Editing an antibody Fv against P2-like prophage tail protein X

The target was P2-like prophage tail protein X from Oceanospirillales: MTTVVTSQQGDTVDLICHRYGGTSDDVIAVYALNSGLCILGPVLPLGTRVTLPDFSTTASEQTNDTMLQLWD

The starting Fv, numbered sequentially along each of its heavy (HC) and light (LC) chains, was: VH: EVQLVESGGGLVQPGGSLRLSCAASGYTFSIYYINWVRQAPGKGLEWVGRIFPAASSTQYSGKFKGRFTISADTSKNTAYLQMNSLRAEDTAVYYCARLQPQRNGDSSVWGQGTLVTVSS VL: DIQMTQSPSSLSASVGDRVTITCRSSQSLQNDYGINFLEWYQQKPGKAPKLLIYKASNLQSGVPSRFSGSGSGTDFTLTISSLQPEDFATYYCFQYYSSPRTFGQGTKVEIK

Here is the predicted structure of the unmutated complex.
């Protein structure tokens, strides 16, 4: 099952992969899942919706919880 | 039910070629990585490479670069491992697998493996 | 390539024993967000491997709680708190921090 996330200020696809439990090896897969994403440039507009390939789903939630705690 | 079934293994002479197939079912084939992993008799696991079928995006262990090629046919829900210039040390059970766990708590999914024997 | 070295290569243990297996990587498997790209697999003879632990310390759904993973960076540990008869198998660590993905050489756990 794929996961849809929203880009933050200054995000690249590579940064998003690392945030949600992927690596740089996943960047091409992300572009394949998101038609037209490459047209937006290397730094994505704030709030861009990005579909991610199969990362560990449990770890994705763990990463999000850690980041939310940092912003609180 | 997610299933992966390998086929195409057999006996081949050194220097020969063989194509393995990994038939996938029970999920949307094109949007999940398929990995190839091998295991020589009595030995450990060795990652060969993987493909993201929708993009034909591949990564390989450097040990196999130039001799092994991974491809996929999304119309057949099938991934392939093309092995050329085979050597005796390539004798192994070859698995295809979805290695990273799924969002819904499913574990990694592996086929049962197909045996390749490289011998005179 | 990232080399993965397991210790010990084999061990003999009795039912009920606490078993510890270590895995060392030649470079850090931890990213800037604290995620460790390390998995542990169990394999029984004639069977495909089964995922036990992902991201170094997260127990995969359906895996008994006697299994646990710990460590970060380059040093990782799989622990079985009370060995059961079904736990006699070979265990592999696996890194997916970078390409190529690599397995450790395996640790065979045998009945004493």
């Amino acid at each position: 099952m794929t996961t849809v996330v929203t880009s933050q200020q200054g995000d690249t696809v590579d940064l998003i992969c690392h945030r949600y439990g992927g690596t740089s090896d996943d960047v091409i897969a992300v572009y394949a899942l998101n038609s037209g994403l490459c047209i937006l440039g290397p730094v994505l507009p704030l709030g861009t919706r990005v579909t991610l390939p199969d990362f560990s789903t449990t770890a994705s939630e763990q990463t999000n919880d850690t980041m939310l705690q940092l912003w609180d | 039910e997610v299933q992966l079934v390998e086929s195409g293994g057999g006996l081949v002479q050194p220097g020969g070629s063989l194509r393995l197939s990994c038939a996938a079912s029970g999920y949307t084939f094109s949007i999940y990585y398929i990995n190839w992993v091998r295991q020589a008799p009595g030995k450990g696991l060795e990652w060969v490479g993987r493909i993201f079928p929708a993009a034909s995006s591949t990564q390989y262990s450097g040990k196999f670069k130039g001799r092994f090629t991974i491809s996929a046919d999304t119309s057949k829900n099938t991934a392939y491992l093309q092995m050329n210039s085979l050597r005796a040390e390539d004798t192994a059970v070859y698995y295809c697998a979805r290695l990273q766990p799924q969002r819904n708590g499913d574990s990694s999914v592996w086929g049962q493996g197909t045996l390749v024997t490289v011998s005179s | 390539d990232i080399q993965m070295t397991q210790s010990p290569s084999s061990l003999s243990a009795s039912v009920g024993d606490r078993v510890t297996i270590t895995c060392r990587s030649s470079q850090s498997l931890q990213n800037d967000y604290g995620i460790n790209f390390l998995e542990w697999y169990q394999q029984k003879p004639g069977k495909a491997p089964k995922l036990l632990i992902y991201k170094a310390s997260n127990l995969q759904s359906g895996v008994p709680s006697r299994f646990s993973g710990s460590g970060s960076g380059t040093d990782f540990t799989l622990t079985i708190s009370s060995l059961q008869p079904e736990d006699f198998a070979t265990y592999y660590c696996f890194q997916y921090y970078s390409s190529p993905r690599t397995f450790g050489q395996g640790t065979k756990v045998e009945i004493k």

Nothing was measured in an assay; all structures and effects on binding were predicted by a model.

In step 1, predicted affinity after HC I31E/S57E and LC Y33F stood above that of the start, and this design became the template, the running best. Without its hydroxyl, the LC 33 ring kept target H18 and R19 and also reached L15, a suitably nonpolar neighbor. HC E31 kept target L33 but lost T2, while HC E57 still lay against target I28. Hydrogen bonds appeared from HC Q59 to target D25 and from HC R103 to target T3. No edit could be credited alone.

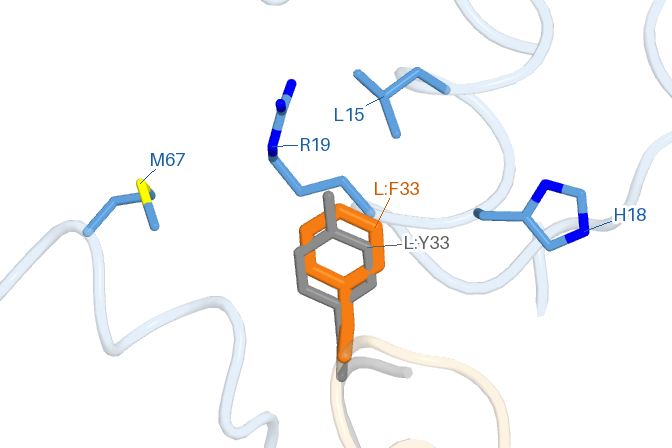
LC Y33F is shown with the old side chain gray, the new one orange, and target L15, H18, R19 and M67 blue. Only one of the repeated predictions is pictured each time, with dashes for its possible hydrogen bonds; some don't hold up in repeat predictions, and the text doesn't count them.

With HC Y32S and LC Y97L in step 2, predicted binding improved, and both were carried forward. The HC tyrosine had rested on target M1 and D54 and hydrogen-bonded to the M1 backbone; the smaller serine bonded to D54 instead. LC 97 only grazed target T23 either way. HC E31 picked up target T2, and HC P101 left target S56. Either edit might have supplied the gain.

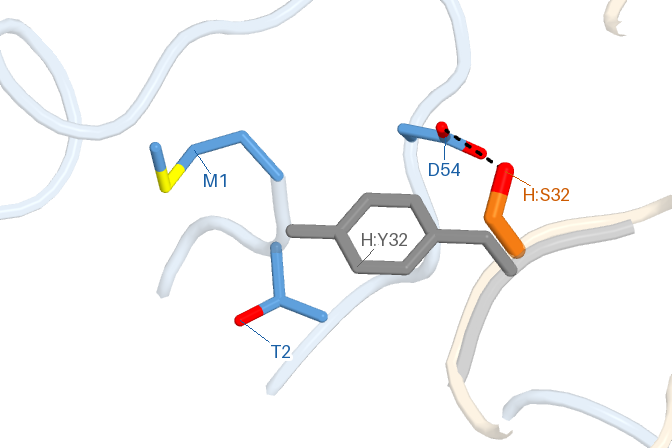
HC Y32S is shown with target M1, T2 and D54.

Owing to HC Q102E/N104Y and LC L97A in step 3, the modelled complex weakened. HC E102 gained a hydrogen bond to the target M1 backbone but put its negative charge near target D54, a possible source of repulsion. The other two positions remained peripheral.

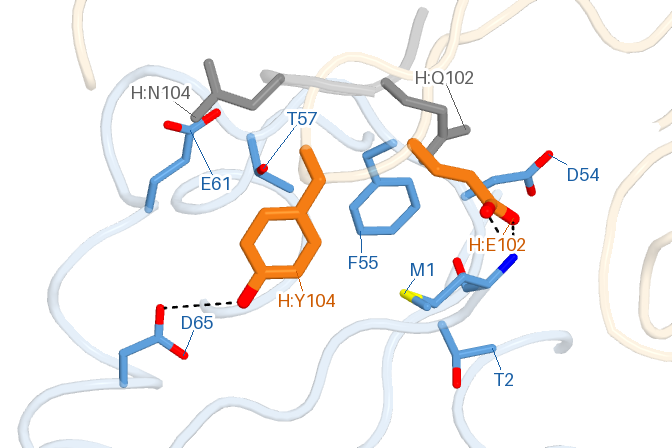
HC Q102E/N104Y is shown with target residues including M1, D54 and D65.

In step 4, computed affinity after HC Q102H stood about level with that of the template, which was retained. Histidine kept target D54 and added contact with M1, to no evident benefit.

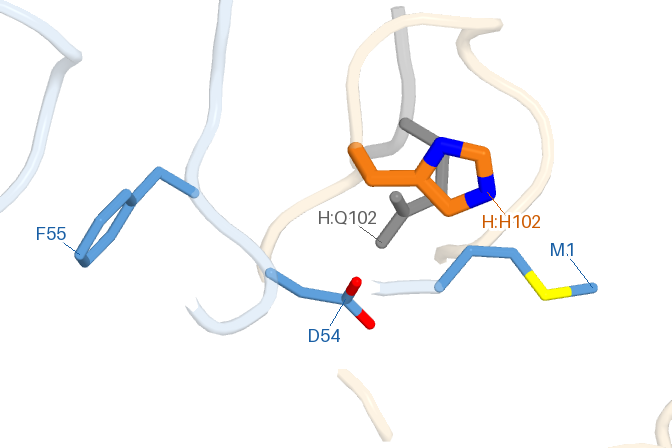
HC Q102H is shown near target M1, D54 and F55, with the old binder overlaid on the new pose.

With HC F52W and LC F33D in step 5, predicted binding suffered greatly. The variant could not be placed reliably, so its contacts were unknown. HC F52 had nestled against target A29, L33 and P53, where tryptophan may have been too bulky, and aspartate removed the ring beside target L15, H18 and R19.

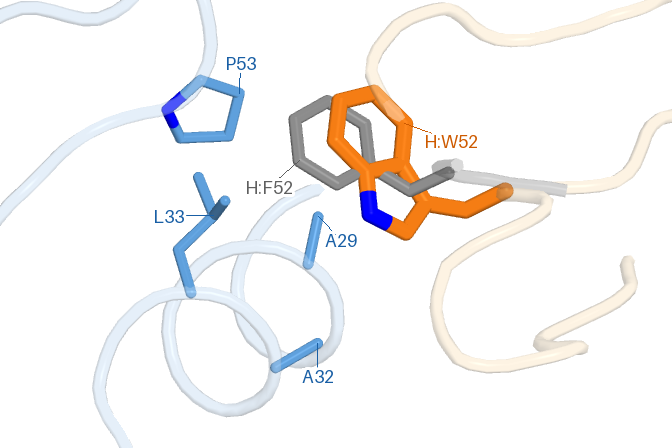
HC F52W is shown with target A29, A32, L33 and P53.

Owing to LC N31A/L97Y in step 6, the modelled complex weakened sharply. Alanine could not make asparagine's hydrogen bond to the target H18 backbone, and a new bond from the LC S99 backbone to target D25 apparently did not compensate. The restored tyrosine hardly met target T23, but it undid part of step 2 and may have shared the blame.

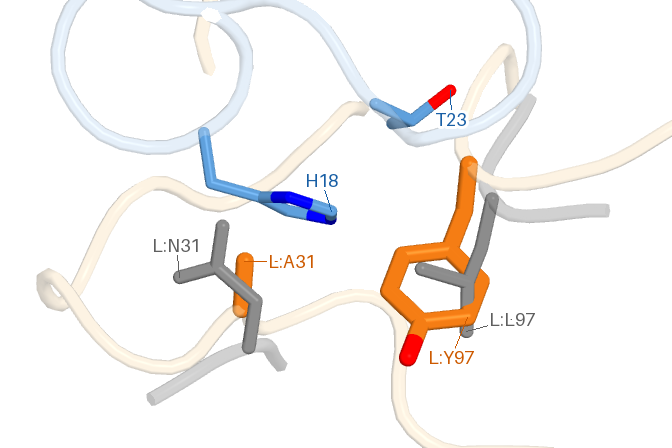
LC N31A/L97Y is shown with target H18 and T23.

In step 7, expected affinity after HC F52W/Q59N and LC S99N stood far below the template's. Again no dependable pose emerged. The shorter amide at HC 59 might have missed glutamine's hydrogen bond to target D25, which LC S99 had only brushed. Tryptophan was common to both unplaced variants, making it suspect, though it was never tried alone.

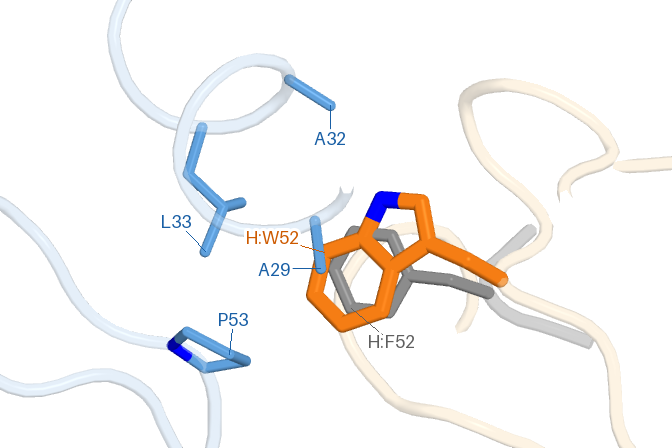
HC F52W is overlaid on the earlier pose, beside target A29, A32, L33 and P53.

With HC R103E in step 8, predicted binding was essentially unaffected, and the template stayed. Arginine, by now in a salt bridge with target E61, gave way to a glutamate against target T58. Tolerance of a charge reversal suggested that the bridge contributed little.

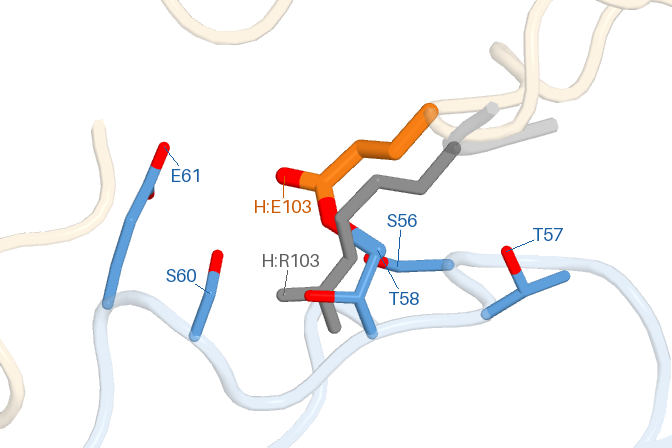
HC R103E is shown near target T58 and E61, with the old binder overlaid on the new pose.

Owing to HC E31N in step 9, the computed complex weakened. The shorter, neutral asparagine kept target L33 but lost T2, so glutamate's reach, its charge or both probably mattered.

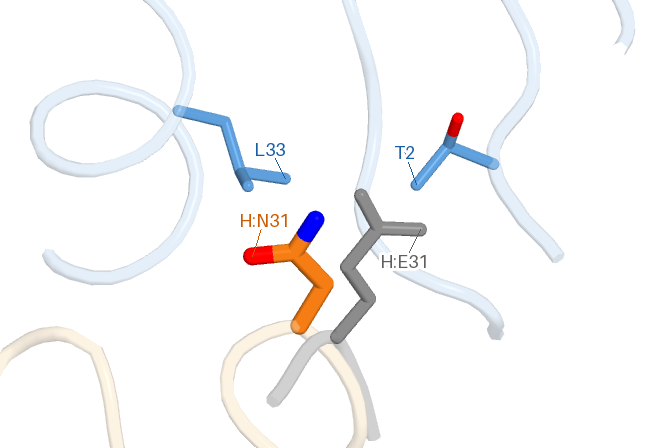
HC E31N is shown with target T2 and L33.

In step 10, predicted affinity after HC R103K/G105A and LC I35K fell below the template's. HC K103 traded the bridge to target E61 for contact with T57 and L68, HC A105 found no lasting partner, and LC 35 shifted from skimming target H18, R19 and G21 to skimming T58 and A59. Given step 8, these contacts did not clearly explain the loss.

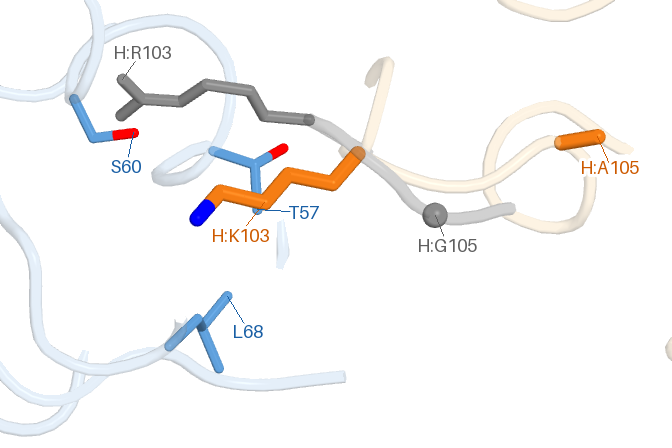
HC R103K/G105A is shown near target T57, S60 and L68, with the old binder overlaid on the new pose.

With LC F33Q in step 11, modelled binding suffered badly. Glutamine lost target L15 and scarcely reached H18 and R19, while HC Y33 and HC Q100 lost their packing against target D26 and F55, respectively. This lone edit suggested that the flat, nonpolar ring helped seat the wider interface in a way a flexible amide could not.

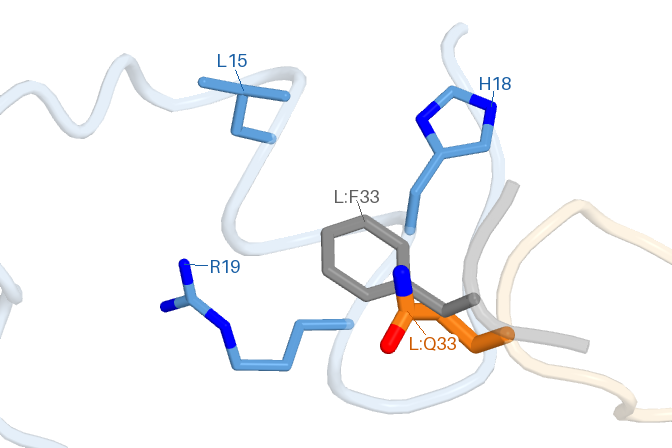
LC F33Q is shown with target L15, H18 and R19.

Owing to HC R98Y and LC F33L in step 12, the predicted complex became much weaker. Tyrosine replaced a salt bridge to target D54 with a hydrogen bond and packing. Leucine held target H18 and R19 but missed L15, and HC Q59 lost its bond to target D25. The missing charge and the missing ring were both plausible causes.

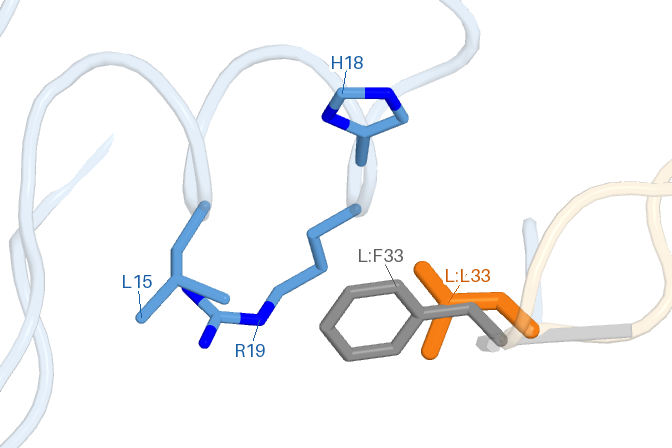
LC F33L is shown with target L15, H18 and R19.

In step 13, computed affinity after HC E31L/R98K stood below the template's. Leucine, like asparagine earlier, touched target L33 but not T2. Lysine kept the positive charge yet lost the bridge to target D54, perhaps lacking arginine's reach and forked tip. The two effects could not be separated.

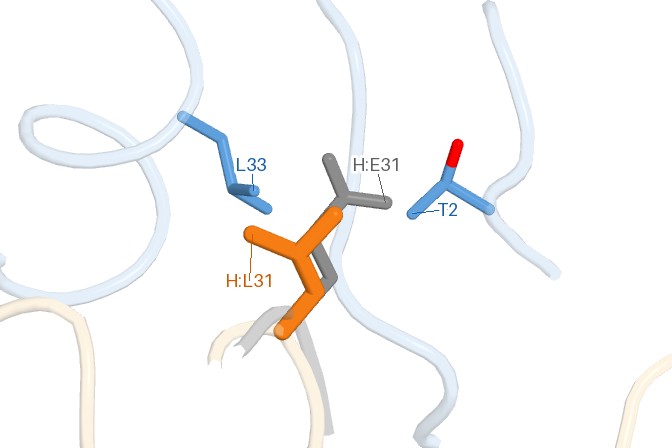
HC E31L is shown with target T2 and L33.

With HC Y33H/R103E and LC F33Y in step 14, predicted binding suffered heavily. HC H33 bonded to target D54, abandoning tyrosine's partner D26. LC Y33 missed target L15, and the bond from HC Q59 to target D25 vanished. HC E103, tolerated alone, here approached the like-charged target E61. Any of these changes could have contributed.

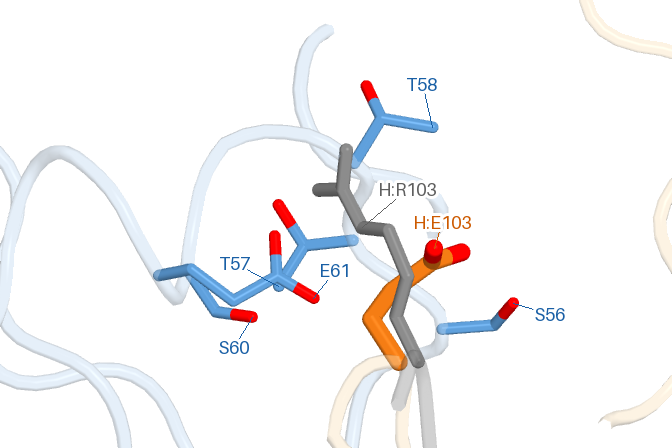
HC R103E is shown with target residues including T57, T58 and E61.

Owing to HC A54L in step 15, the modelled complex strengthened, and this became the template. Alanine had made no consistent contact, whereas leucine reached target A32 and L33. It probably buried more of the nonpolar helix surface already engaged by HC F52.

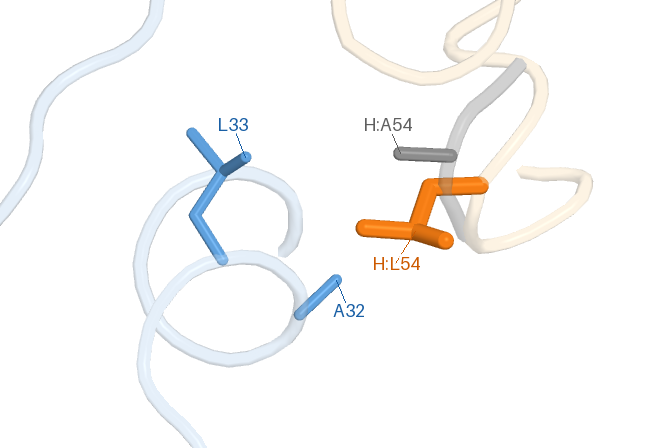
HC A54L is shown with target A32 and L33.

In step 16, expected affinity after HC I34M/P101N/Q102H stood roughly level with the template's, and the edits were dropped. HC M34 stayed off the target, HC N101 grazed target D54, and HC H102 met target S56. Added hydrogen bonds from HC S32 to target D54 and from LC Y54 to target E61 brought no clear net gain.

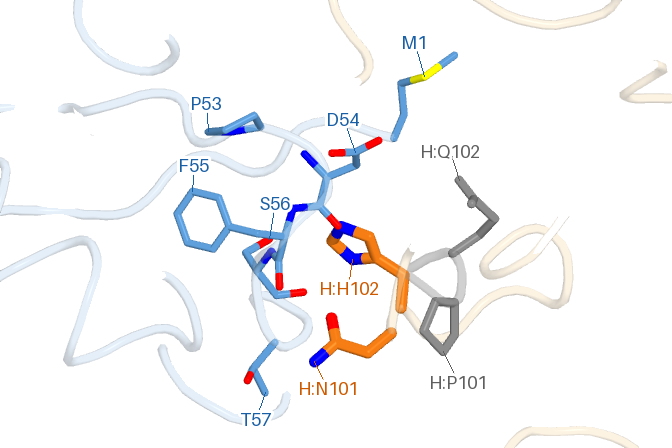
HC P101N/Q102H is shown with target residues including D54 and S56.

With LC F37R/Y54S/K55R in step 17, predicted binding suffered. LC F37 had covered target G21, G22 and T23, where glycines leave the backbone accessible to a ring. Arginine kept only G21, though it bonded to the target H18 backbone. LC S54 remained marginal, LC R55 formed salt bridges with target E61 and D65, and HC R50 lost its bond to the target D25 backbone. The lost contacts may have outweighed the new charge pairs.

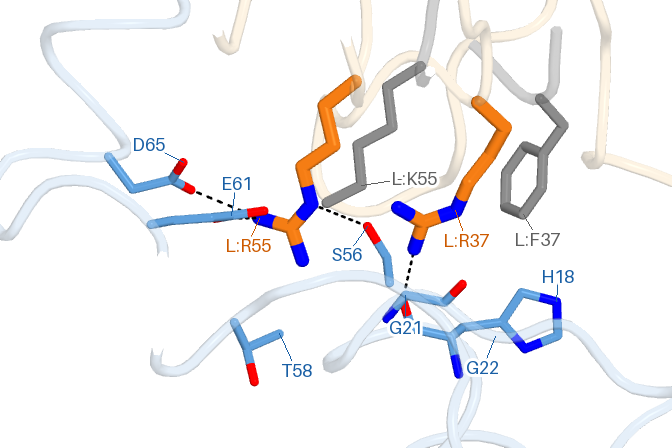
LC F37R/K55R is shown with target residues including H18, G21, E61 and D65.

The best design carried HC I31E/Y32S/A54L/S57E and LC Y33F/Y97L, had a confidently modelled interface, and was predicted to bind far better than the start: VH: EVQLVESGGGLVQPGGSLRLSCAASGYTFSESYINWVRQAPGKGLEWVGRIFPLASETQYSGKFKGRFTISADTSKNTAYLQMNSLRAEDTAVYYCARLQPQRNGDSSVWGQGTLVTVSS VL: DIQMTQSPSSLSASVGDRVTITCRSSQSLQNDFGINFLEWYQQKPGKAPKLLIYKASNLQSGVPSRFSGSGSGTDFTLTISSLQPEDFATYYCFQYLSSPRTFGQGTKVEIK

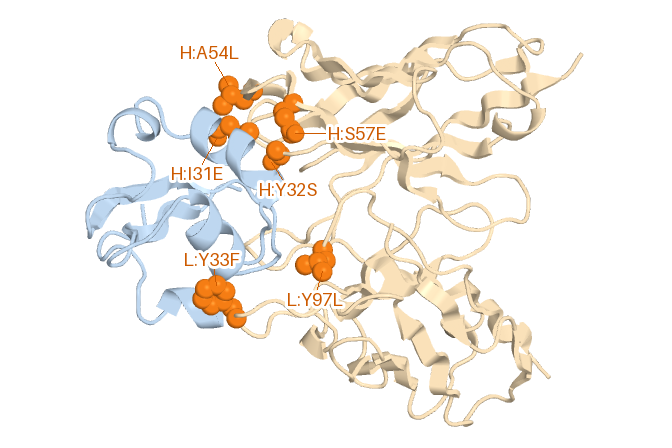
The final complex is shown with the target pale blue, the binder pale orange, and side chains differing from the start as orange spheres.

Overall, the predictions favored nonpolar cover at three sites: LC F33 on target L15, H18 and R19; HC F52 and HC L54 around target A29, A32 and L33; and LC F37 on target G21 to T23. Single edits supported phenylalanine at LC 33, leucine at HC 54 and glutamate at HC 31, the last beside target T2 and L33.

The favored polar contacts, inferred from combined edits or structure alone, were LC N31 to the target H18 backbone, HC Q59 and LC R101 to target D25, HC Y33 and HC R50 to target D26, and HC R98 to target D54. The predictions argued against replacing LC F33 and, less directly, against tryptophan at HC 52, an acid at HC 102, or losing the LC 31 amide or HC 98 arginine. Salt bridges to target E61 and D65 showed no clear predicted benefit.